Designing an antibody Fv against a Prevotella transglycosylase SLT domain-containing protein

Our target was a transglycosylase SLT domain-containing protein from Prevotella, possibly just one domain of it: MMLAFVSTGANAANENDDFDWSPVVDAIIHVESRGNANARNGQYVGVLQMSPTVVKAVNQILKQKGLKRRFSLADRYSVSKSREMFEIFMSYYNPNNSIEKAIRMWKGGTGYSIRATQKYFRKVMQHIDFD

We started from this antibody Fv: VH: EVQLVQSGAEVKKPGASVKVSCKASGYTFTRYFMYWVRQAPGQGLEWIGEIYPAEGETNFNEKFKSRATLTVDTSTSTAYLELSSLRSEDTAVYYCARHPGGAYWGQGTLVTVSS VL: DIQMTQSPSSLSASVGDRVTITCKASQNIGDDLAWFQQKPGKAPKGLIRSATTLQSGVPSRFSGSGSGTDFTLTISSLQPEDFATYYCQQNDDLPLTFGQGTKVEIK

Co-folded model of the target and the binder:
């Protein structure tokens, strides 16, 4: 049985949810944790070094869209759920799917400083492989 | 197939400018940094700078910053290096290279600066 | 600027030899190091990124190791097409800098 071209998930309300973030997310994972799903640095957890604030923001996005799905703080230890939360976050805060904005915003939040995120942006870009 | 095809060799006099082109094909031009690197005869490799075509953002080796300009034309997938106030020590082969990965380089453009 | 120092500057080797080239960074660069191969009259070719990751299409006899300040490129069994000059490059901080190169010659 083949179910090609069927898309389902928490991103149903975003017309840009077919954008493939995988190359960008893979590069961020490399820079943040080297792929260690159990990485912890203070409040930052998992492969993406996600803060509790990001989880709360994702859950607020889901609530605003009328969706029942919610993520727990422990879900940051799951690679697949961390990737899903990243995509939900970007679907709301980065609707034009800017690779630069995605990377800077992950480091510096929605009000990021270009100067303060310059080294991080450049470093993540060195690890992206779109091929 | 990823290809980077550079403009042909140039002979310039001291004080002139040169503009080297690098036409990209086989990939999404705006998703990768483009490096510029040069190599003087018998010498090693020297990074000049880079440009991110989607945003036009550039970073330069300070040695070249006052004389080098990096631009792109996204409609033709072409990157440009312009180097002004040329001197004899600017004689080199100039390369473009796609980054990240560094796997794909242009064939090189020899720029000769002589009086 | 981060200085990259390669050792040796040149070496002679025979087909089938194991070849080791080292690269030392003047400060900790994590794993942000690449290796390139260049043959006379040709553009450089990327071999290794992120210190250990083999570029697509590069033969498995090439490998990279190291982190921090000390890095190694190894060719497990030298082939005739491997006679070239090899460069390391750091990607940690601007300006990007290369090692001075290591020329591998046929004995």
């Amino acid at each position: 049985m083949m179910l090609a071209f069927v898309s389902t998930g928490a991103n149903a309300a975003n017309e840009n949810d077919d954008f493939d973030w995988s190359p960008v997310v893979d590069a961020i994972i490399h820079v943040e944790s080297r792929g260690n799903a159990n990485a912890r640095n203070g409040q930052y957890v998992g492969v993406l070094q996600m803060s509790p604030t990001v989880v709360k923001a994702v859950n607020q996005i889901l609530k605003q869209k009328g969706l029942k799905r919610r993520f727990s703080l422990a879900d940051r230890y799951s690679v697949s759920k961390s990737r899903e939360m990243f995509e939900i976050f970007m679907s709301y805060y980065n609707p034009n799917n800017s690779i630069e904005k995605a990377i800077r915003m992950w480091k510096g939040g929605t009000g990021y400083s270009i100067r303060a995120t310059q080294k991080y942006f450049r470093k993540v870009m060195q690890h992206i492989d779109f091929d | 197939e990823v290809q980077l095809v550079q403009s042909g060799a140039e002979v310039k006099k001291p004080g002139a400018s040169v503009k080297v082109s690098c036409k990209a094909s086989g990939y999404t031009f705006t998703r990768y940094f483009m490096y510029w690197v040069r190599q003087a005869p018998g010498q090693g490799l020297e990074w000049i700078g880079e440009i991110y075509p989607a945003e036009g953002e550039t970073n330069f080796n300070e040695k070249f910053k006052s004389r080098a300009t990096l631009t792109v034309d996204t409609s033709t997938s072409t990157a440009y290096l312009e180097l002004s106030s040329l001197r004899s020590e600017d004689t080199a082969v100039y390369y473009c290279a796609r980054h990240p990965g560094g796997a794909y380089w242009g064939q090189g453009t020899l720029v000769t600066v002589s009086s | 600027d981060i200085q990259m120092t390669q050792s040796p500057s040149s070496l002679s080797a025979s087909v089938g030899d194991r070849v080791t080239i080292t690269c030392k960074a003047s400060q900790n660069i994590g794993d942000d190091l690449a290796w390139f191969q260049q043959k006379p009259g040709k553009a450089p070719k990327g071999l290794i990124r992120s210190a250990t990751t083999l570029q697509s299409g590069v033969p498995s006899r090439f490998s990279g190791s190291g982190s921090g300040t000390d890095f190694t490129l190894t060719i497990s069994s030298l082939q005739p097409e491997d006679f070239a000059t090899y460069y390391c490059q750091q990607n940690d901080d601007l300006p990007l800098t290369f090692g001075q190169g290591t020329k591998v010659e046929i004995k």

The site centred on a helical stretch of the target from Q118 to H127, where the hydrophobic F121 and M125 sat among basic residues such as R122 and K123. It ran on through the loop residues I128 to D131, and also took in target F19, H30, R34, I99, E100 and R104. I'll call antibody residues heavy or light, numbered sequentially along each chain. Everything I say about structure or binding came from computation, not measurement.

Round 1. For light D31I, the model predicted impaired binding, and we kept the starting design. This CDR-L1 aspartate had hydrogen-bonded to target H30 and lain against target R34 in a salt bridge. The mutant could not be placed reliably, but isoleucine can form neither polar bond, which probably explained the loss.

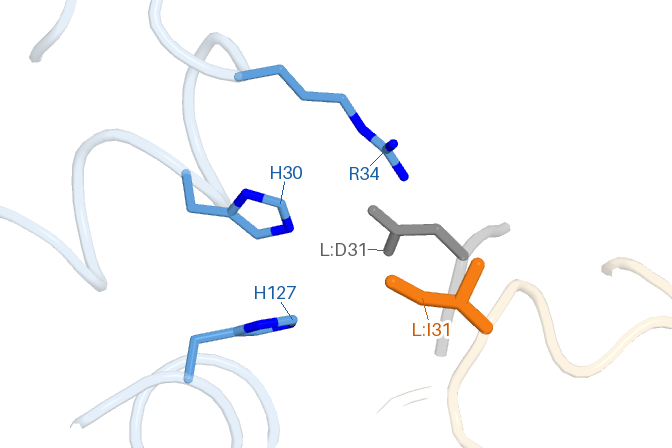
Light D31I beside target H30, R34 and H127, with the old side chain gray, the new one orange and the target's residues blue. Each close-up shows one of several predicted models, with close polar atoms joined by dashes; the text follows the consensus of the predictions, so the two can differ.

Round 2. Predicted binding after heavy R31A was worse than that of the working design. The arginine, in CDR-H1, had rested against target F130. We had no trustworthy structure of the mutant, so I can only infer that a methyl group was too short to cover that ring.

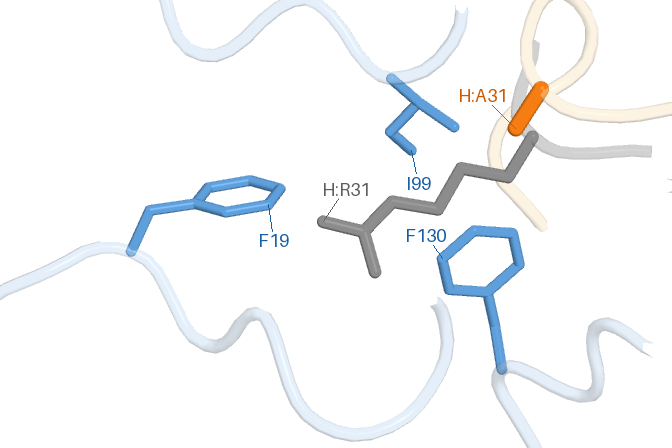
Heavy R31A with target F19, I99 and F130.

Round 3. Against the target, the heavy R31G/Y32F/E55K variant was computed to perform worse than the working design. Heavy R31 and Y32 had both leaned on target F130, while heavy E55 had pressed against the like charge of target E100. The new binding geometry was uncertain. Losing the arginine was a reasonable suspect after round 2, though the three effects could not be separated.

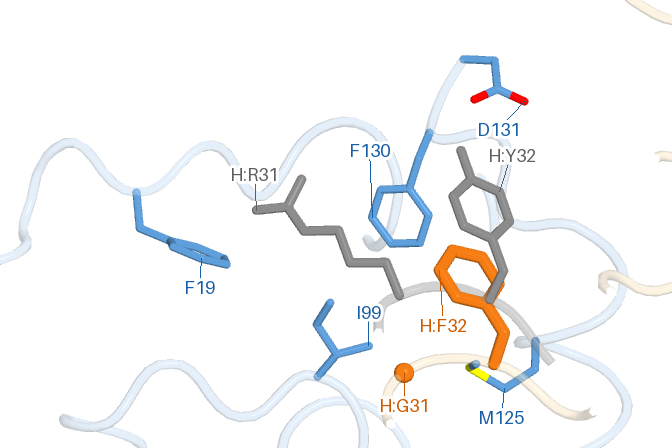
Heavy R31G/Y32F with target I99, M125, F130 and D131.

Round 4. With light L94V, binding was expected to improve, and this became the working design. Leucine and valine both sat against target R122 from CDR-L3. Meanwhile, heavy E50 settled against that arginine, and heavy H99 lost its contact with target Q126. Perhaps the shorter side chain let the two chains fit better around target R122.

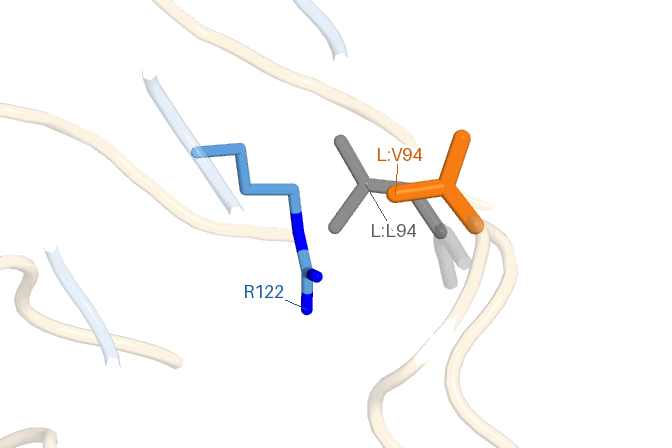
Light L94V next to target R122.

Round 5. Introduced into the working design, light G30D lowered the predicted affinity and was set aside. The glycine had only grazed target R34, whereas the aspartate formed a salt bridge with target K123. That looked like a gain, so the contacts did not explain the result.

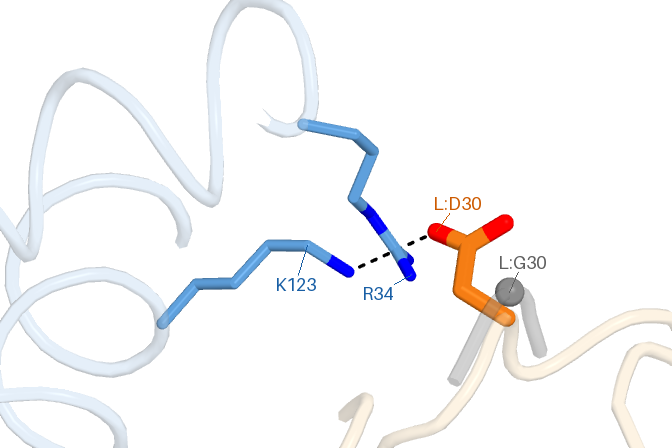
Light G30D with target R34 and K123.

Round 6. After heavy Y32F/Y52R and light D93S, modelled affinity was about level with the working design, which we retained. Heavy F32 still lay on target F130 but, lacking the hydroxyl, lost the hydrogen bonds to that residue's backbone and to target D131. Heavy R52 held target F121 but not M125, and light S93 gave up a salt bridge with target K119. New hydrogen bonds elsewhere, to target Q118, R122 and Q126, may have offset those losses.

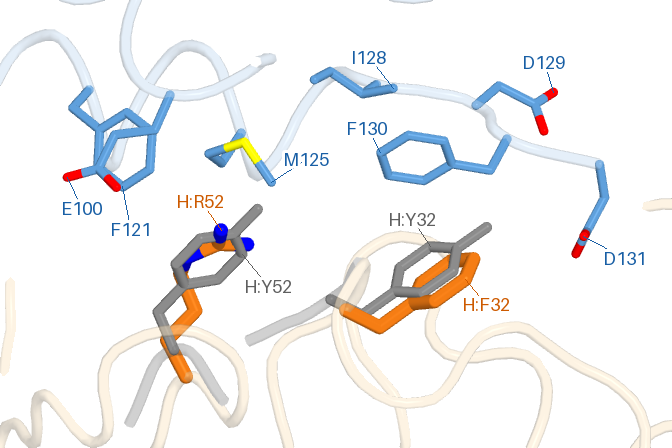
Heavy Y32F/Y52R with target E100, F121, M125, F130 and D131.

Round 7. For heavy R31W, the model returned severely impaired binding. The arginine had contacted target F130, and no dependable placement emerged for the tryptophan variant. Since both a small and a bulky replacement had fared poorly, the position seemed to prefer something about arginine itself, perhaps its flexible reach or its charge.

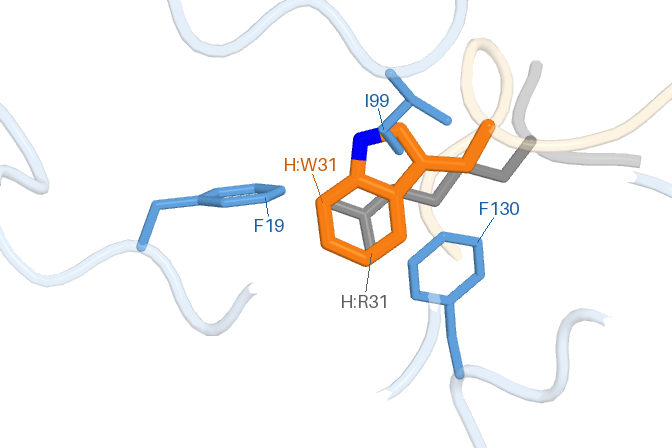
Heavy R31W with target F19, I99 and F130.

Round 8. Computed binding after heavy H99A was better than that of the working design, and we carried it forward. This CDR-H3 histidine no longer had a stable contact with the target, and the alanine merely brushed target Q126. Removing an idle ring may have eased crowding, but the contacts gave no clear reason.

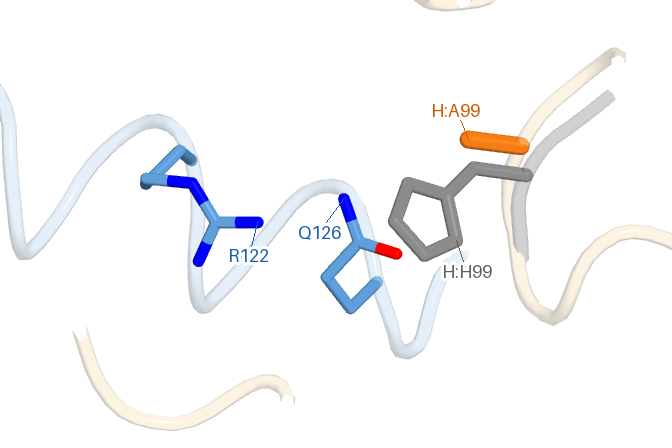
Heavy H99A with target R122 and Q126.

Round 9. The heavy E55S variant outperformed the working design in the prediction and replaced it. The CDR-H2 glutamate had pushed a negative charge against target E100, which the small, neutral serine scarcely reached. Relief of that repulsion was the likely benefit. Heavy P100 also picked up a contact with target I128.

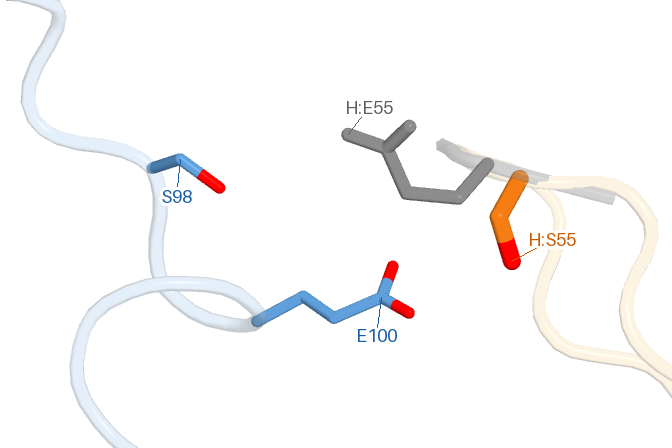
Heavy E55S with target S98 and E100.

Round 10. With heavy F33V/E57T and light S50T, binding was expected to improve, and we adopted all three. Heavy E57 had formed a salt bridge with target R104 but also sat near the acidic target E100; threonine gave up the bridge and hydrogen-bonded to that glutamate. Heavy V33 kept target M125 while losing F121 and R122, and light T50 lost the serine's hydrogen bond to target H127. Elsewhere, light D92 gained backbone hydrogen bonds with target R122 and K123, and heavy E50 lost its salt bridge with target R122. Removing another acid fitted the lesson of round 9, although no single mutation could take the credit.

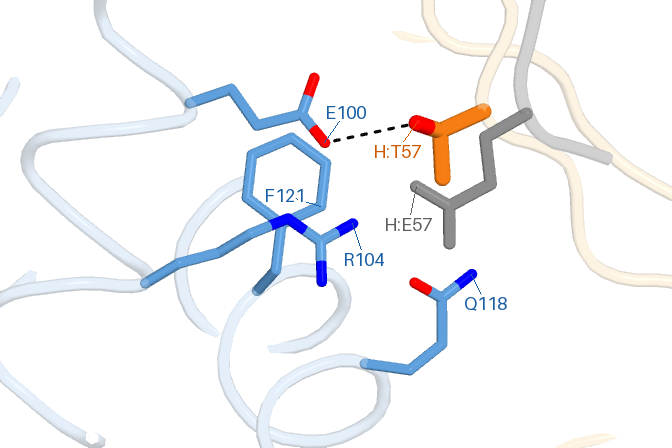
Heavy E57T with target E100, R104, Q118 and F121.

Round 11. Introduced together, heavy T57L and light G30D/N91Y compromised the predicted affinity, so the working design stood. Heavy L57 traded the hydrogen bond to target E100 for packing against target Q118 and F121. Light D30 formed a salt bridge with target R34, and light Y91 kept a backbone hydrogen bond with target R122 while adding contact with target Q126. Heavy N59, however, lost its hydrogen bond to target Q118, and heavy P100 came away from target Q126. The polar losses around CDR-H2 may have outweighed the gains.

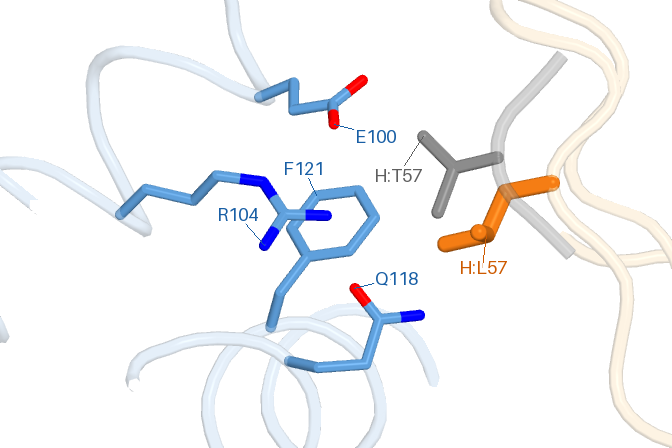
Heavy T57L with target E100, R104, Q118 and F121.

Round 12. After heavy V33F/Y35T and light G30D/N91Y, the antibody showed a predicted gain in affinity and became the working design. The restored heavy F33 covered target F121 as well as M125. Heavy T35 released target Q126, which the old tyrosine had touched and hydrogen-bonded, and light Y91 now lay against it. Light D30 again paired with target R34, rather than with K123 as in round 5. The light mutations matched round 11, so the difference between these variants lay in the heavy chain. Keeping T57, restoring F33 or making room with T35 could each have helped.

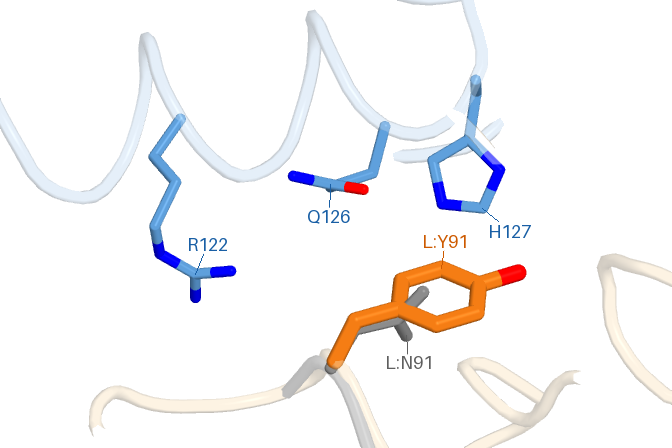
Light N91Y with target R122, Q126 and H127.

Round 13. For heavy Y52L, the model predicted a large loss of binding. The tyrosine had spanned target E100, F121 and M125, while leucine reached only the last two. Heavy F33 and T57 both slipped off target F121, and heavy T57 lost a hydrogen bond it had by then formed with target Q118. Since arginine had been tolerated within the round 6 combination, a long side chain with a polar end may have mattered more than hydrophobicity alone.

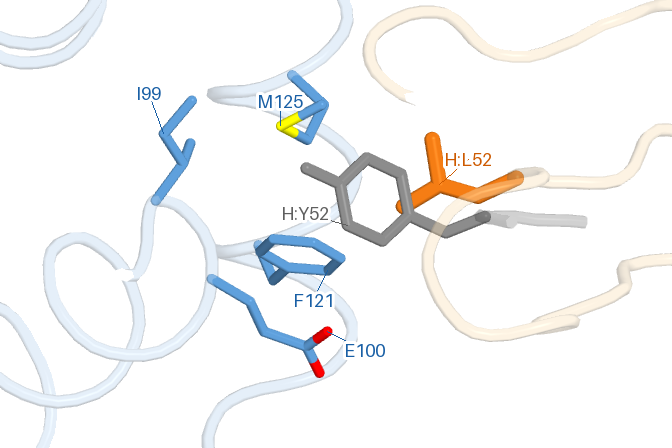
Heavy Y52L with target I99, E100, F121 and M125.

Round 14. Modelled binding after heavy R31L/F33I/Y52N/T57Q was far worse than that of the working design. Heavy L31 kept target F130 but lost I99, heavy I33 kept target M125 but lost F121, and heavy N52 hardly reached the target. Heavy Q57 left target Q118 and F121 to hydrogen-bond with R104, while its neighbours lost their hydrogen bonds to target E100 and Q118. Thinner cover of the hydrophobic patch and a disrupted polar rim probably both contributed.

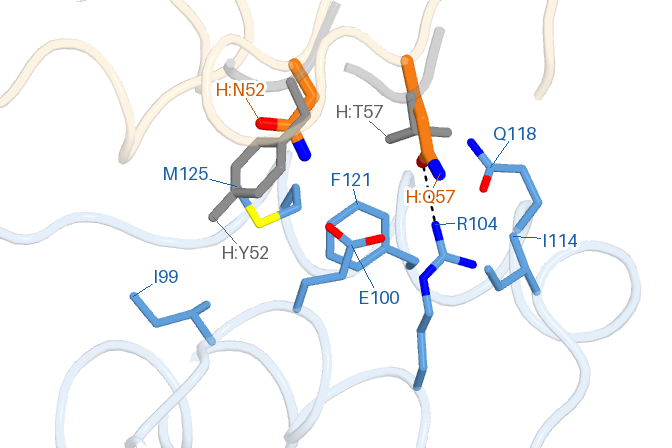
Heavy Y52N/T57Q with target E100, R104, Q118, F121 and M125.

The best design overall was the one from round 12: VH: EVQLVQSGAEVKKPGASVKVSCKASGYTFTRYFMTWVRQAPGQGLEWIGEIYPASGTTNFNEKFKSRATLTVDTSTSTAYLELSSLRSEDTAVYYCARAPGGAYWGQGTLVTVSS VL: DIQMTQSPSSLSASVGDRVTITCKASQNIDDDLAWFQQKPGKAPKGLIRTATTLQSGVPSRFSGSGSGTDFTLTISSLQPEDFATYYCQQYDDVPLTFGQGTKVEIK

It carried heavy Y35T/E55S/E57T/H99A and light G30D/S50T/N91Y/L94V. Its interface was modelled with confidence, and its predicted binding was far better than at the start.

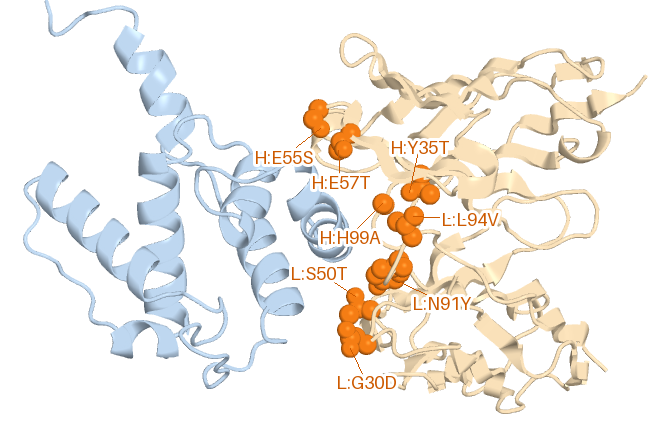
The final complex, with the target pale blue, the antibody pale orange and the side chains that differ from the start as orange spheres.

So what did this target want? In the heavy chain, the predictions favored aromatic F33 and Y52 over target F121 and M125, with heavy R31 and Y32 against target F130. They favored small, neutral, polar residues at heavy 55 and 57, facing target E100 and Q118. In the light chain, the preferred design placed aspartates at 30, 31, 32 and 92 against target H30, R34, K123 and H127, a compact valine at light 94 on target R122, and a tyrosine at light 91 on target Q126. Light D30 and Y91, though, came out ahead only alongside heavy V33F/Y35T. The predictions argued against acids near target E100, replacing heavy R31, shortening heavy Y52, and trading light D31 for a hydrophobic side chain.